The target was Probable N-acetyltransferase 14 from Bacteroidota, possibly just one domain of it.

Target sequence: MKHKPVIRKVRSEAERKICAKLMAGSDPWITLGITNEMILRTLKDPLHETFIVLIDDQIVGTFVLQEKGAFTGYLKSIAVKKEWQGHNLGELMMAFIEERFFSSGTNVFLCVSSFNKKAQKFYKKLGYQEVGVLTDYVAKGYDEILMRKTKGPVLKK

Starting nanobody (VHH), numbered sequentially along the chain: QVQLQESGGGLVQAGGSLRLSCAASGTIISIYLMGWYRQAPGKERELVASIIRSGLALYADSVKGRFTISRDNAKNTVYLQMNSLKPEDTAVYYCAVWGRLRSDPGPVYLYWGQGTQVTVSS

Here is the predicted structure of the unmutated complex.
Amino acid sequence: MKHKPVIRKVRSEAERKICAKLMAGSDPWITLGITNEMILRTLKDPLHETFIVLIDDQIVGTFVLQEKGAFTGYLKSIAVKKEWQGHNLGELMMAFIEERFFSSGTNVFLCVSSFNKKAQKFYKKLGYQEVGVLTDYVAKGYDEILMRKTKGPVLKK
Amino acid sequence: QVQLQESGGGLVQAGGSLRLSCAASGTIISIYLMGWYRQAPGKERELVASIIRSGLALYADSVKGRFTISRDNAKNTVYLQMNSLKPEDTAVYYCAVWGRLRSDPGPVYLYWGQGTQVTVSS
């Protein structure tokens, strides 16, 4: 019996392993040389919340949120299974992420690799603006573009 | 719990227009994405168009320029304006809504309508 499609938090180590495998088999992780084991370690960090999109009882998408840190409201990772790209799952996940982060704060931050022009255009369409460039941040020879969507200052008047 | 009421389907000649609507009702707290899928006989269900709360829309290449999706957030209603209809647009059209019934961090589910038939004669 197949369960209704759902977005929810990951519930098991088995699910974390599937998320890590999905990311490790995708760009930008392949290009940046980020291994399955490195990703799995980050998914176990208690500061990170991992979510999954389940369709036909398969994990077809995943994203990792870091709510607290130097940047309040940080999207650490997002991936969609290749055969499910173009099904509006990215927009769906971003809508969920934004509702969550804007309910408790005024910003959503993310990094996108400088070589990933398609993702940069996607975030711009959603109202994200480039804040800066982190040169050689993840790996030598590769830059990360820090982007932000904002509803205003952190301090309320 | 959640009811999706579709309307606006029917028979139309090629080159004609139809407007589909789908109202979501029940105990839904948040709606993240509303959209239309279609399924022709012997084919898999495919995305036609979807729209997030802000109004950003995505369209299948086969309908781009002919179909327009819109939503009324106050009424939890999504619309599909279908112009310049072709026989290959013939299908059952399904409303789809990704929404949450419970306070955060409750799960977000996909809800489907029953479908409405669109038939385009040549």

All structures and binding effects here were computed, and none has been tested experimentally.

The first mutant combined the nanobody replacements p.Leu33Gln in CDR1 and p.Ile52Leu in CDR2. Leu33 had rested against target Asn88 and Leu92, and Ile52 against target Glu91. Predicted affinity fell sharply from that of the starting design. The model found no reliable pose. Polar glutamine may have suited the greasy target Leu92 poorly, though the reshaped side chain at 52 could also have mattered.

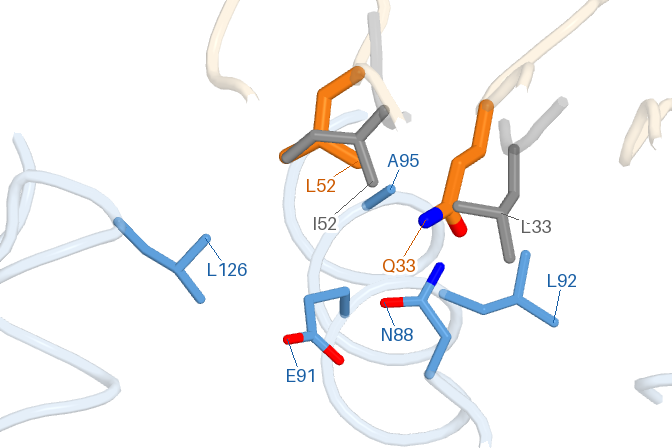
Close-up of p.Leu33Gln and p.Ile52Leu near target Asn88, Glu91 and Leu92, with old side chains gray, new ones orange and target residues blue. Only one of the repeated predictions is pictured each time, with dashes for its possible hydrogen bonds; the text goes by what most predictions agree on, which may be fewer bonds.

Next came p.Arg100Gly and p.Tyr111Arg, both in CDR3. Nanobody Arg100 had formed a salt bridge with target Glu99, while Tyr111 had no steady partner. Per the model, binding moved far downward, and the placement became uncertain. Glycine cannot form a salt bridge and makes a loop more flexible, either of which could have hurt.

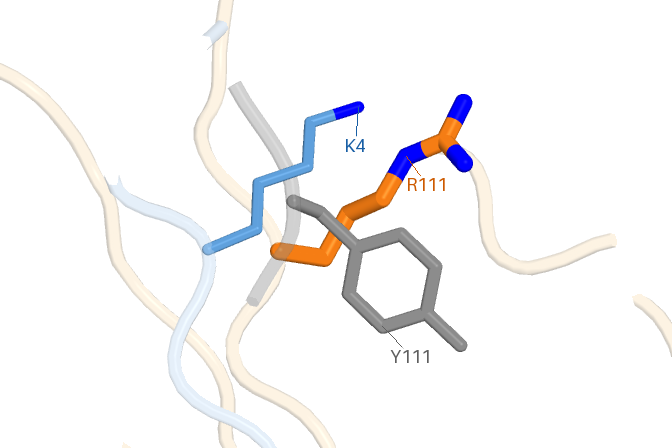
Close-up of p.Tyr111Arg with target Lys4.

Another mutant paired p.Leu33Glu with p.Tyr111Asn, changing the leucine beside target Asn88 and Leu92 and the tyrosine without a lasting contact. My reading of the prediction was that binding weakened greatly. No dependable complex emerged. A negative charge is costly to bury against a leucine, and target Glu91 was nearby, so I suspected position 33.

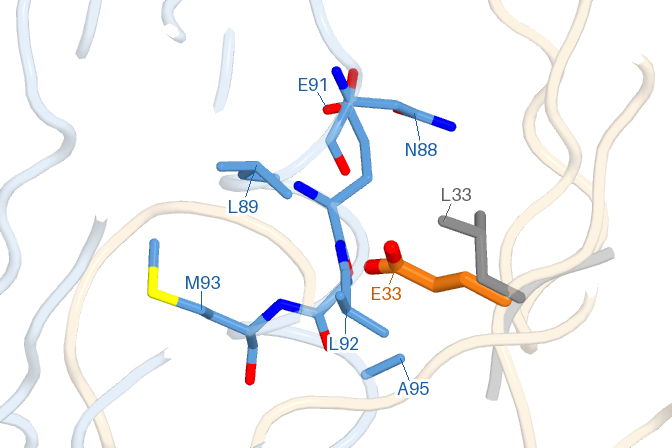
Close-up of p.Leu33Glu, laid onto the earlier pose, near target Asn88, Glu91 and Leu92.

The replacements p.Leu58Gly in CDR2 and p.Leu110Asp in CDR3 followed. Leu58 had leaned on target Asn88, and Leu110 had only grazed target Lys4. With these made, binding was expected to be much poorer. The nanobody had no convincing position. Glycine left no side chain to meet target Asn88, but the new charge in CDR3 may have contributed too.

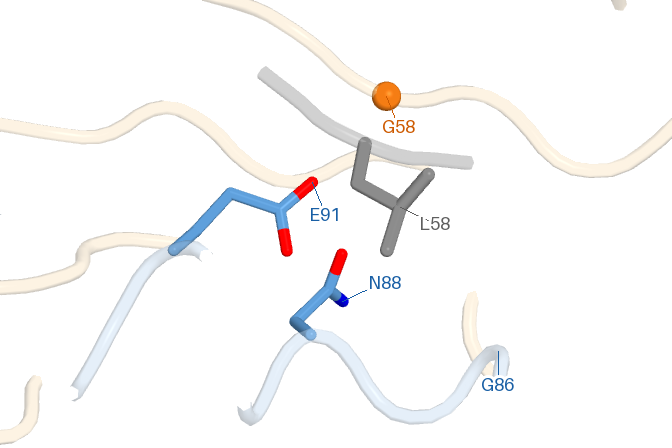
Close-up of p.Leu58Gly with target Gly86, Asn88 and Glu91.

The next mutant carried p.Leu58Asn and p.Pro107Ala. It changed the same leucine beside target Asn88, plus a CDR3 proline that brushed target Ile7 and Arg8. Predicted affinity went up, making this the best design so far, and both replacements were carried forward. Asn58 stayed against target Asn88 and hydrogen-bonded to it and to Glu91. Ala107 made only light contacts, while nanobody Leu33 lost touch with target Asn88 and framework Leu47 with target His87. An amide plausibly suited this polar patch better than leucine, although removing the proline could also have helped.

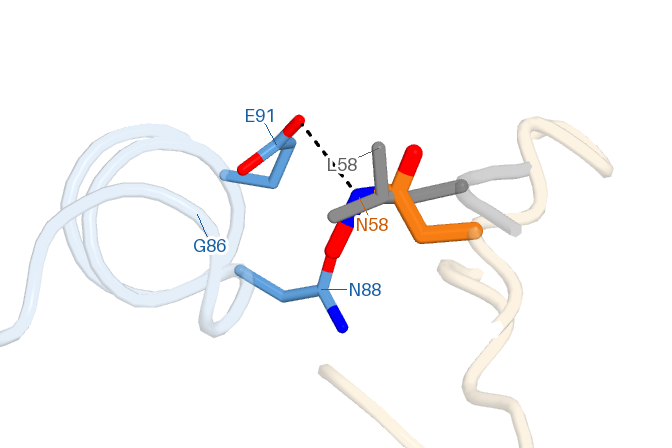
Close-up of p.Leu58Asn with target Gly86, Asn88 and Glu91.

On that background, p.Ile52Phe was combined with p.Arg100Gly. Ile52 had lightly touched target Glu91 and Leu126, and nanobody Arg100 still paired with target Glu99. Modeled binding dropped far below the best design so far, with no trustworthy pose. Glycine again removed the salt bridge, and the larger ring at 52 may have added crowding.

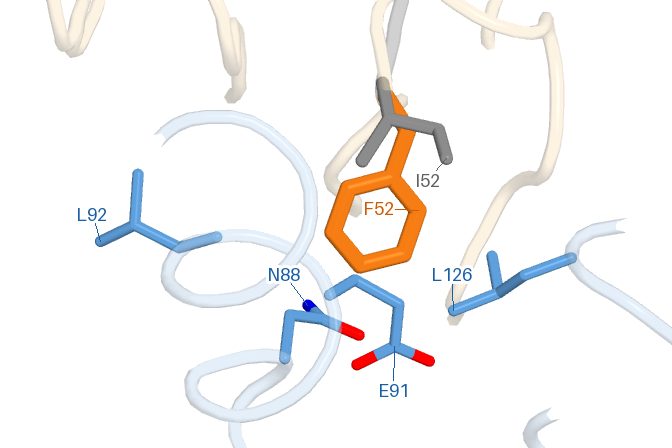
Close-up of p.Ile52Phe, laid onto the earlier pose, near target Asn88, Glu91, Leu92 and Leu126.

Then came p.Arg53Tyr in CDR2 and p.Tyr109Ile in CDR3. Arg53 had just reached target Glu99, whereas Tyr109 had lain along target His3, Lys4 and Pro5. I took the prediction to mean much weaker binding. The model could not settle on a complex. Isoleucine lacks the flat ring that covered the target's N-terminal stretch, and losing a positive charge near target Glu99 was another possible cost.

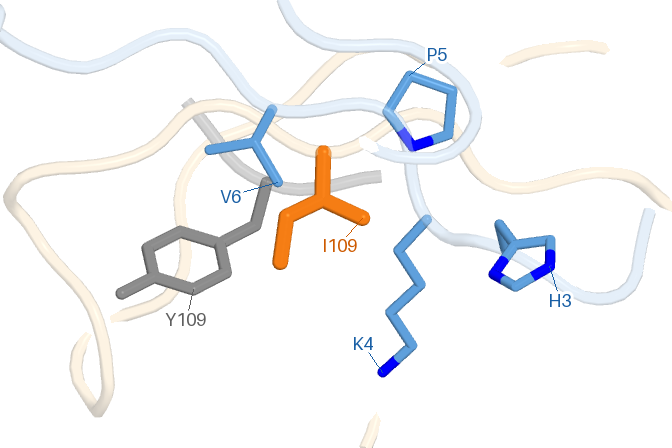
Close-up of p.Tyr109Ile with target His3, Lys4, Pro5 and Val6.

The pair p.Leu56Val and p.Val108Ala shortened two side chains. Leu56 in CDR2 had touched target Lys125. Val108 in CDR3 had made backbone hydrogen bonds with target Val6 and Ile7 and nestled against Ile7 and Phe96. Binding was predicted to be comparable, and the best design so far stayed in place. Both smaller residues kept those contacts, although hydrogen bonds from nanobody Tyr32 to target Glu99 and from nanobody Asn58 to target Glu91 disappeared. Alanine was probably tolerated because much of the grip at 108 came from the backbone.

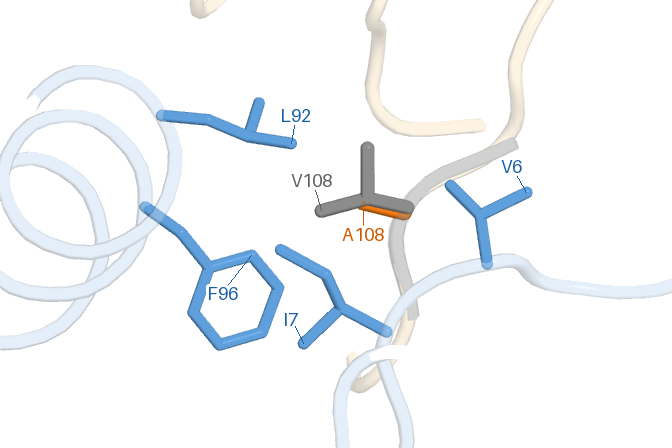
Close-up of p.Val108Ala with target Val6, Ile7, Leu92 and Phe96.

A further mutant joined p.Leu56Trp to p.Trp98Val. Leu56 had sat against target Lys125, and Trp98 in CDR3 against target Leu92. Computed affinity plunged, and no credible pose remained. Valine may have left a gap over target Leu92, or tryptophan may have been too bulky at 56.

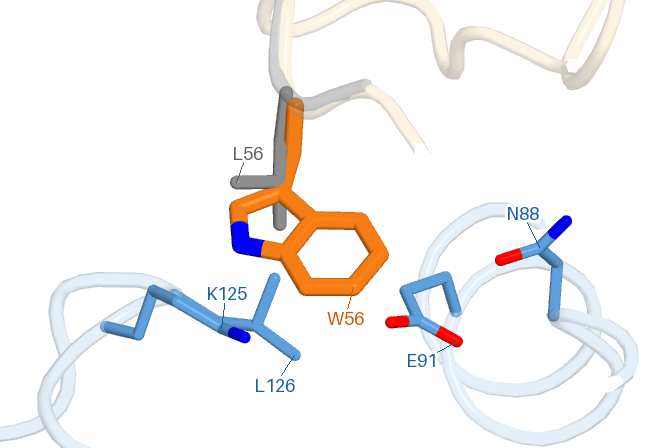
Close-up of p.Leu56Trp, laid onto the earlier pose, near target Glu91, Lys125 and Leu126.

Next were p.Tyr32Val and p.Val108Tyr. Tyr32 in CDR1 had covered target Ala95, Phe96 and Glu99 and hydrogen-bonded to Glu99, while Val108 held the target strand at Val6 and Ile7. Per the model, binding moved downward. The pose shifted, and Val32 reached only target Glu99. Tyr108 kept the backbone bond to target Ile7 and the contact with Phe96, but lost the bond to Val6. New contacts from nanobody Leu33 and Ile52 evidently did not compensate. Valine looked too short for the helix face, and tyrosine perhaps too large beside the strand.

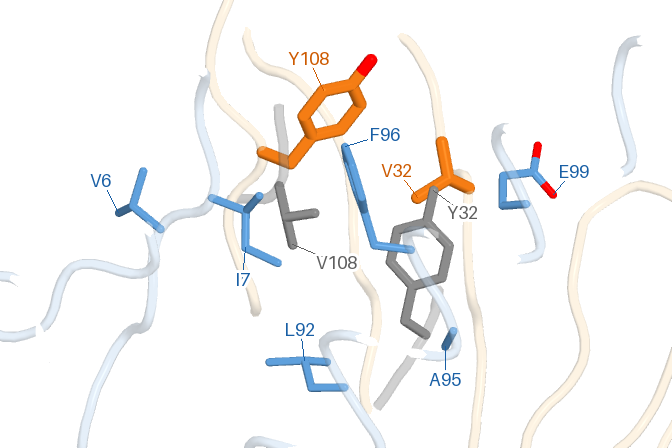
Close-up of p.Val108Tyr and p.Tyr32Val with target Val6, Ile7, Ala95, Phe96 and Glu99.

The replacements p.Arg100Leu and p.Tyr109Arg changed the partner of target Glu99 and the ring along target His3 to Pro5. My estimate from the model was that they weakened binding severely. Leu100 had no stable contact, and Arg109 met only target Val6. Two anchors appeared to have gone at once, and the new arginine did not take over the salt bridge.

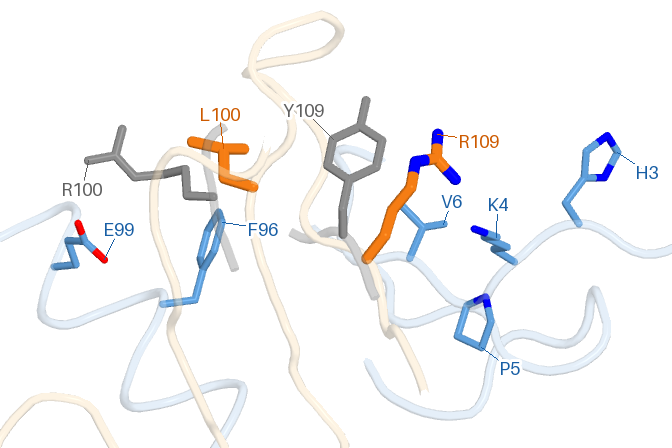
Close-up of p.Tyr109Arg and p.Arg100Leu with target His3 to Val6, Phe96 and Glu99.

Another mutant combined p.Tyr109Phe and p.Tyr111Glu. Tyr109 had lined target His3 to Pro5, and in the best design so far Tyr111 also touched target His3. With both changed, binding was expected to be far poorer. The pose was unresolved. Phenylalanine removes only a hydroxyl, so the charge at 111 was the more drastic change, but their effects could not be separated.

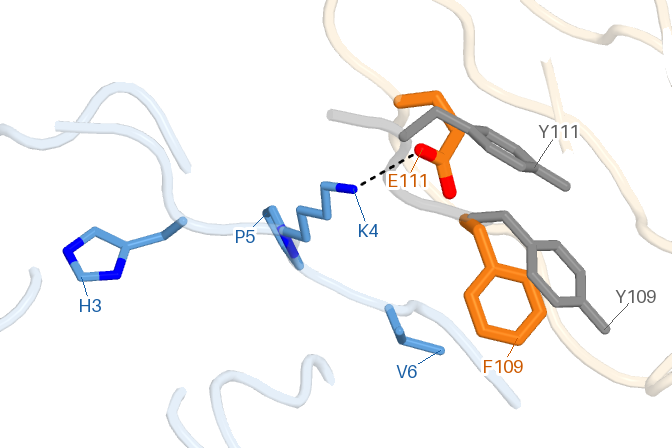
Close-up of p.Tyr109Phe and p.Tyr111Glu with target His3, Lys4, Pro5 and Val6.

Then p.Tyr32Glu was tried with p.Trp98Ile. The old rings had covered target Ala95, Phe96 and Glu99, and target Leu92, respectively. Predicted affinity went steeply down, without a reliable placement. Glutamate would have faced a hydrophobic patch and the like charge of target Glu99, while isoleucine offered much less surface than tryptophan.

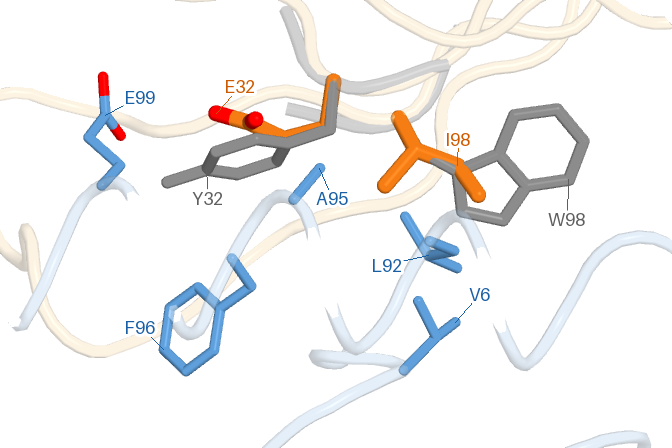
Close-up of p.Tyr32Glu and p.Trp98Ile, laid onto the earlier pose, near target Leu92, Ala95, Phe96 and Glu99.

The pair p.Trp98Phe and p.Tyr109Phe kept aromatic rings at the positions facing target Leu92 and target His3 to Pro5. Modeled binding slipped below the best design so far. The nanobody shifted, with Phe98 touching target Ile7 and Leu92 and Phe109 moving to target Val6. Nanobody Asp104 gained a salt bridge to target Arg11, but Ser30 and Tyr32 lost hydrogen bonds to target Glu99, as did Ser50 to target Asn88. Aromatic character alone was apparently not enough to preserve the fit.

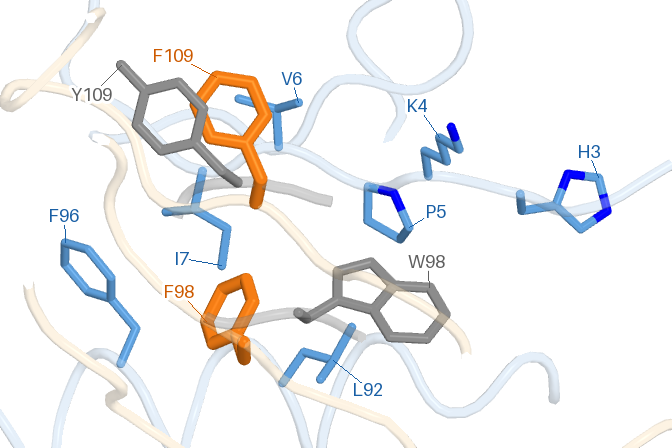
Close-up of p.Trp98Phe and p.Tyr109Phe with target His3 to Ile7, Leu92 and Phe96.

The next mutant carried p.Arg100Ser and p.Arg102Ala in CDR3. Nanobody Arg100 had bridged to target Glu99, and Arg102 had no regular partner. I read the prediction as a large loss of binding. Neither new residue held the target, and nanobody Ser30 and Tyr32 also lost their hydrogen bonds to target Glu99. This pointed to the salt bridge as a support for its neighbors, though an indirect role for Arg102 remained possible.

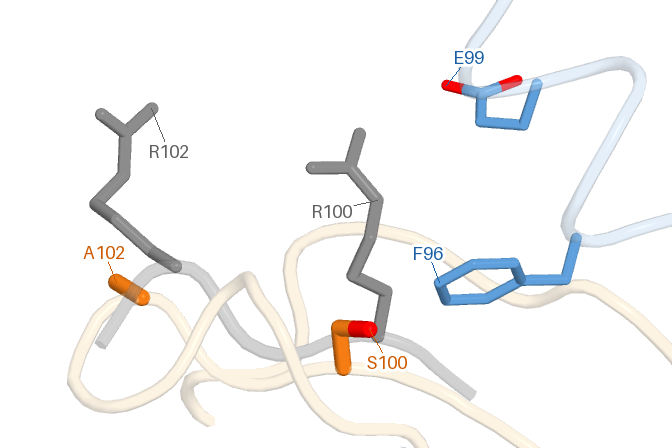
Close-up of p.Arg100Ser and p.Arg102Ala with target Phe96 and Glu99.

After that came p.Tyr32Leu and p.Leu56Arg. Tyr32 had covered target Ala95, Phe96 and Glu99, hydrogen-bonding to the last, and Leu56 had met target Lys125. Binding was expected to be better, so both were carried forward in a new best design so far. Leu32 covered the same residues without the hydrogen bond, suggesting that hydrophobic reach mattered more than the hydroxyl. Arg56 lay against target Leu126, though close to the like charge of target Lys149. Nanobody Asn58 gained a hydrogen bond to target Lys125 and gave up its packing against target Asn88, which Leu47 now touched. Neither replacement could be credited alone.

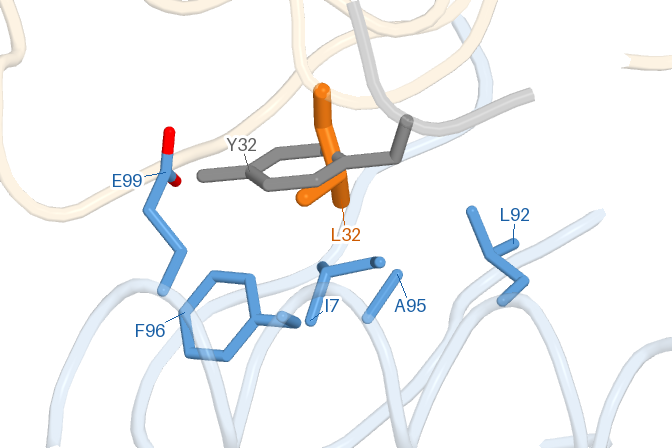
Close-up of p.Tyr32Leu with target Ile7, Leu92, Ala95, Phe96 and Glu99.

On this design, p.Gly106Ser and p.Leu110Arg were made in CDR3. Gly106 had skimmed target Ile7, Arg8 and Phe96, while Leu110 now rested against target Pro5 and shared a backbone hydrogen bond with it. Predicted affinity went down. Ser106 made only glancing contacts, and Arg110 merely brushed target His3 and Val6. Nanobody Trp98 also lost target Pro5 and Ile7. Loosening along this stretch probably outweighed gains elsewhere, including relief of the charge conflict at Arg56.

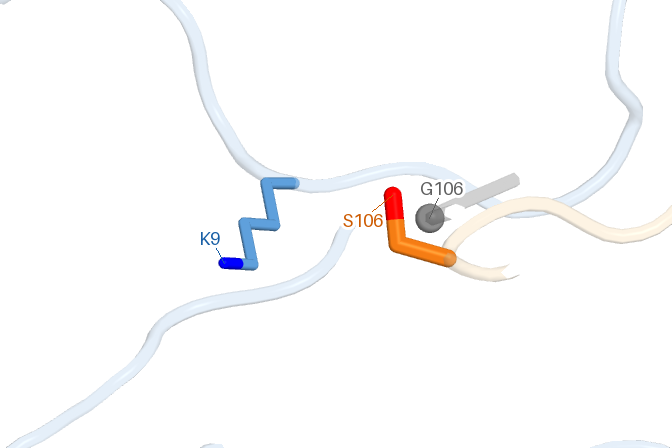
Close-up of p.Gly106Ser with target Lys9.

The replacements p.Leu33Tyr and p.Gly106Asp changed the leucine against target Leu92 and the same lightly touching glycine. Per the model, binding moved downward. Tyr33 reached target Asn88 and Leu92, and Asp106 formed salt bridges with the target's Lys9 and Arg100. However, nanobody Leu32 lost target Glu99, Leu47 lost target Asn88, and Arg56 left target Leu126 for a salt bridge with Glu91, near the like charge of Lys125. The contacts did not clearly explain the decline, though lost packing or a less flexible loop may have offset the salt bridges.

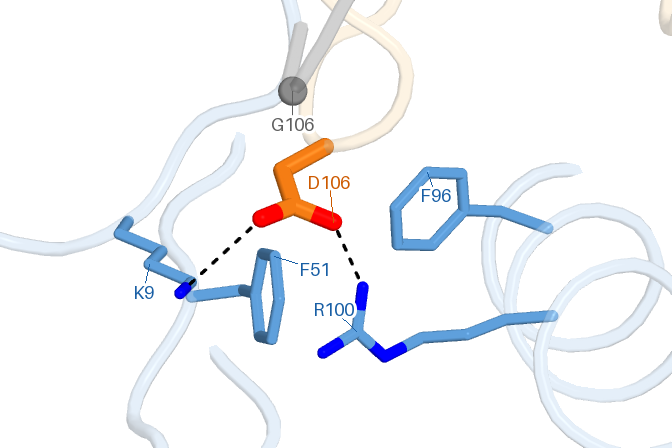
Close-up of p.Gly106Asp with the target's Lys9, Phe51, Phe96 and Arg100.

The best design overall carried p.Tyr32Leu, p.Leu56Arg, p.Leu58Asn and p.Pro107Ala. It was predicted to bind far better than the start, with a confidently modeled interface.

Final sequence: QVQLQESGGGLVQAGGSLRLSCAASGTIISILLMGWYRQAPGKERELVASIIRSGRANYADSVKGRFTISRDNAKNTVYLQMNSLKPEDTAVYYCAVWGRLRSDPGAVYLYWGQGTQVTVSS

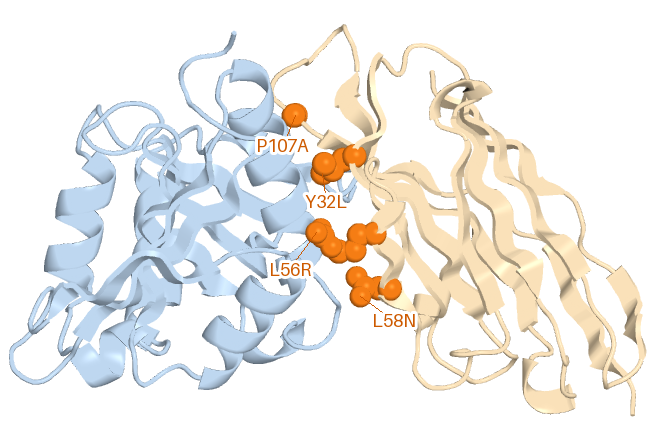
The whole final complex, with the target pale blue, the nanobody pale orange and side chains that differ from the start as orange spheres.

Because replacements always came in pairs, the preferences at individual positions were inferences. On the target helix bearing Leu92, Ala95 and Phe96, the predictions favored hydrophobic cover from nanobody Leu32, Leu33 and Trp98, beside a salt bridge from nanobody Arg100 to target Glu99. Along target Lys4 to Ile7, they favored CDR3 backbone hydrogen bonds, with a small side chain at nanobody position 108, tyrosines at 109 and 111, and leucine at 110. Around target Glu91, Lys125 and Leu126, they favored a hydrogen-bonding amide at 58 and accommodated arginine at 56. Nanobody Asp104 added a salt bridge to target Arg11.

The predictions argued against removing nanobody Arg100, shrinking Trp98, replacing Tyr109 or Gly106, and putting acidic or strongly polar side chains against the hydrophobic helix face. Extra salt bridges were not enough to improve predicted binding when existing contacts were lost along the way.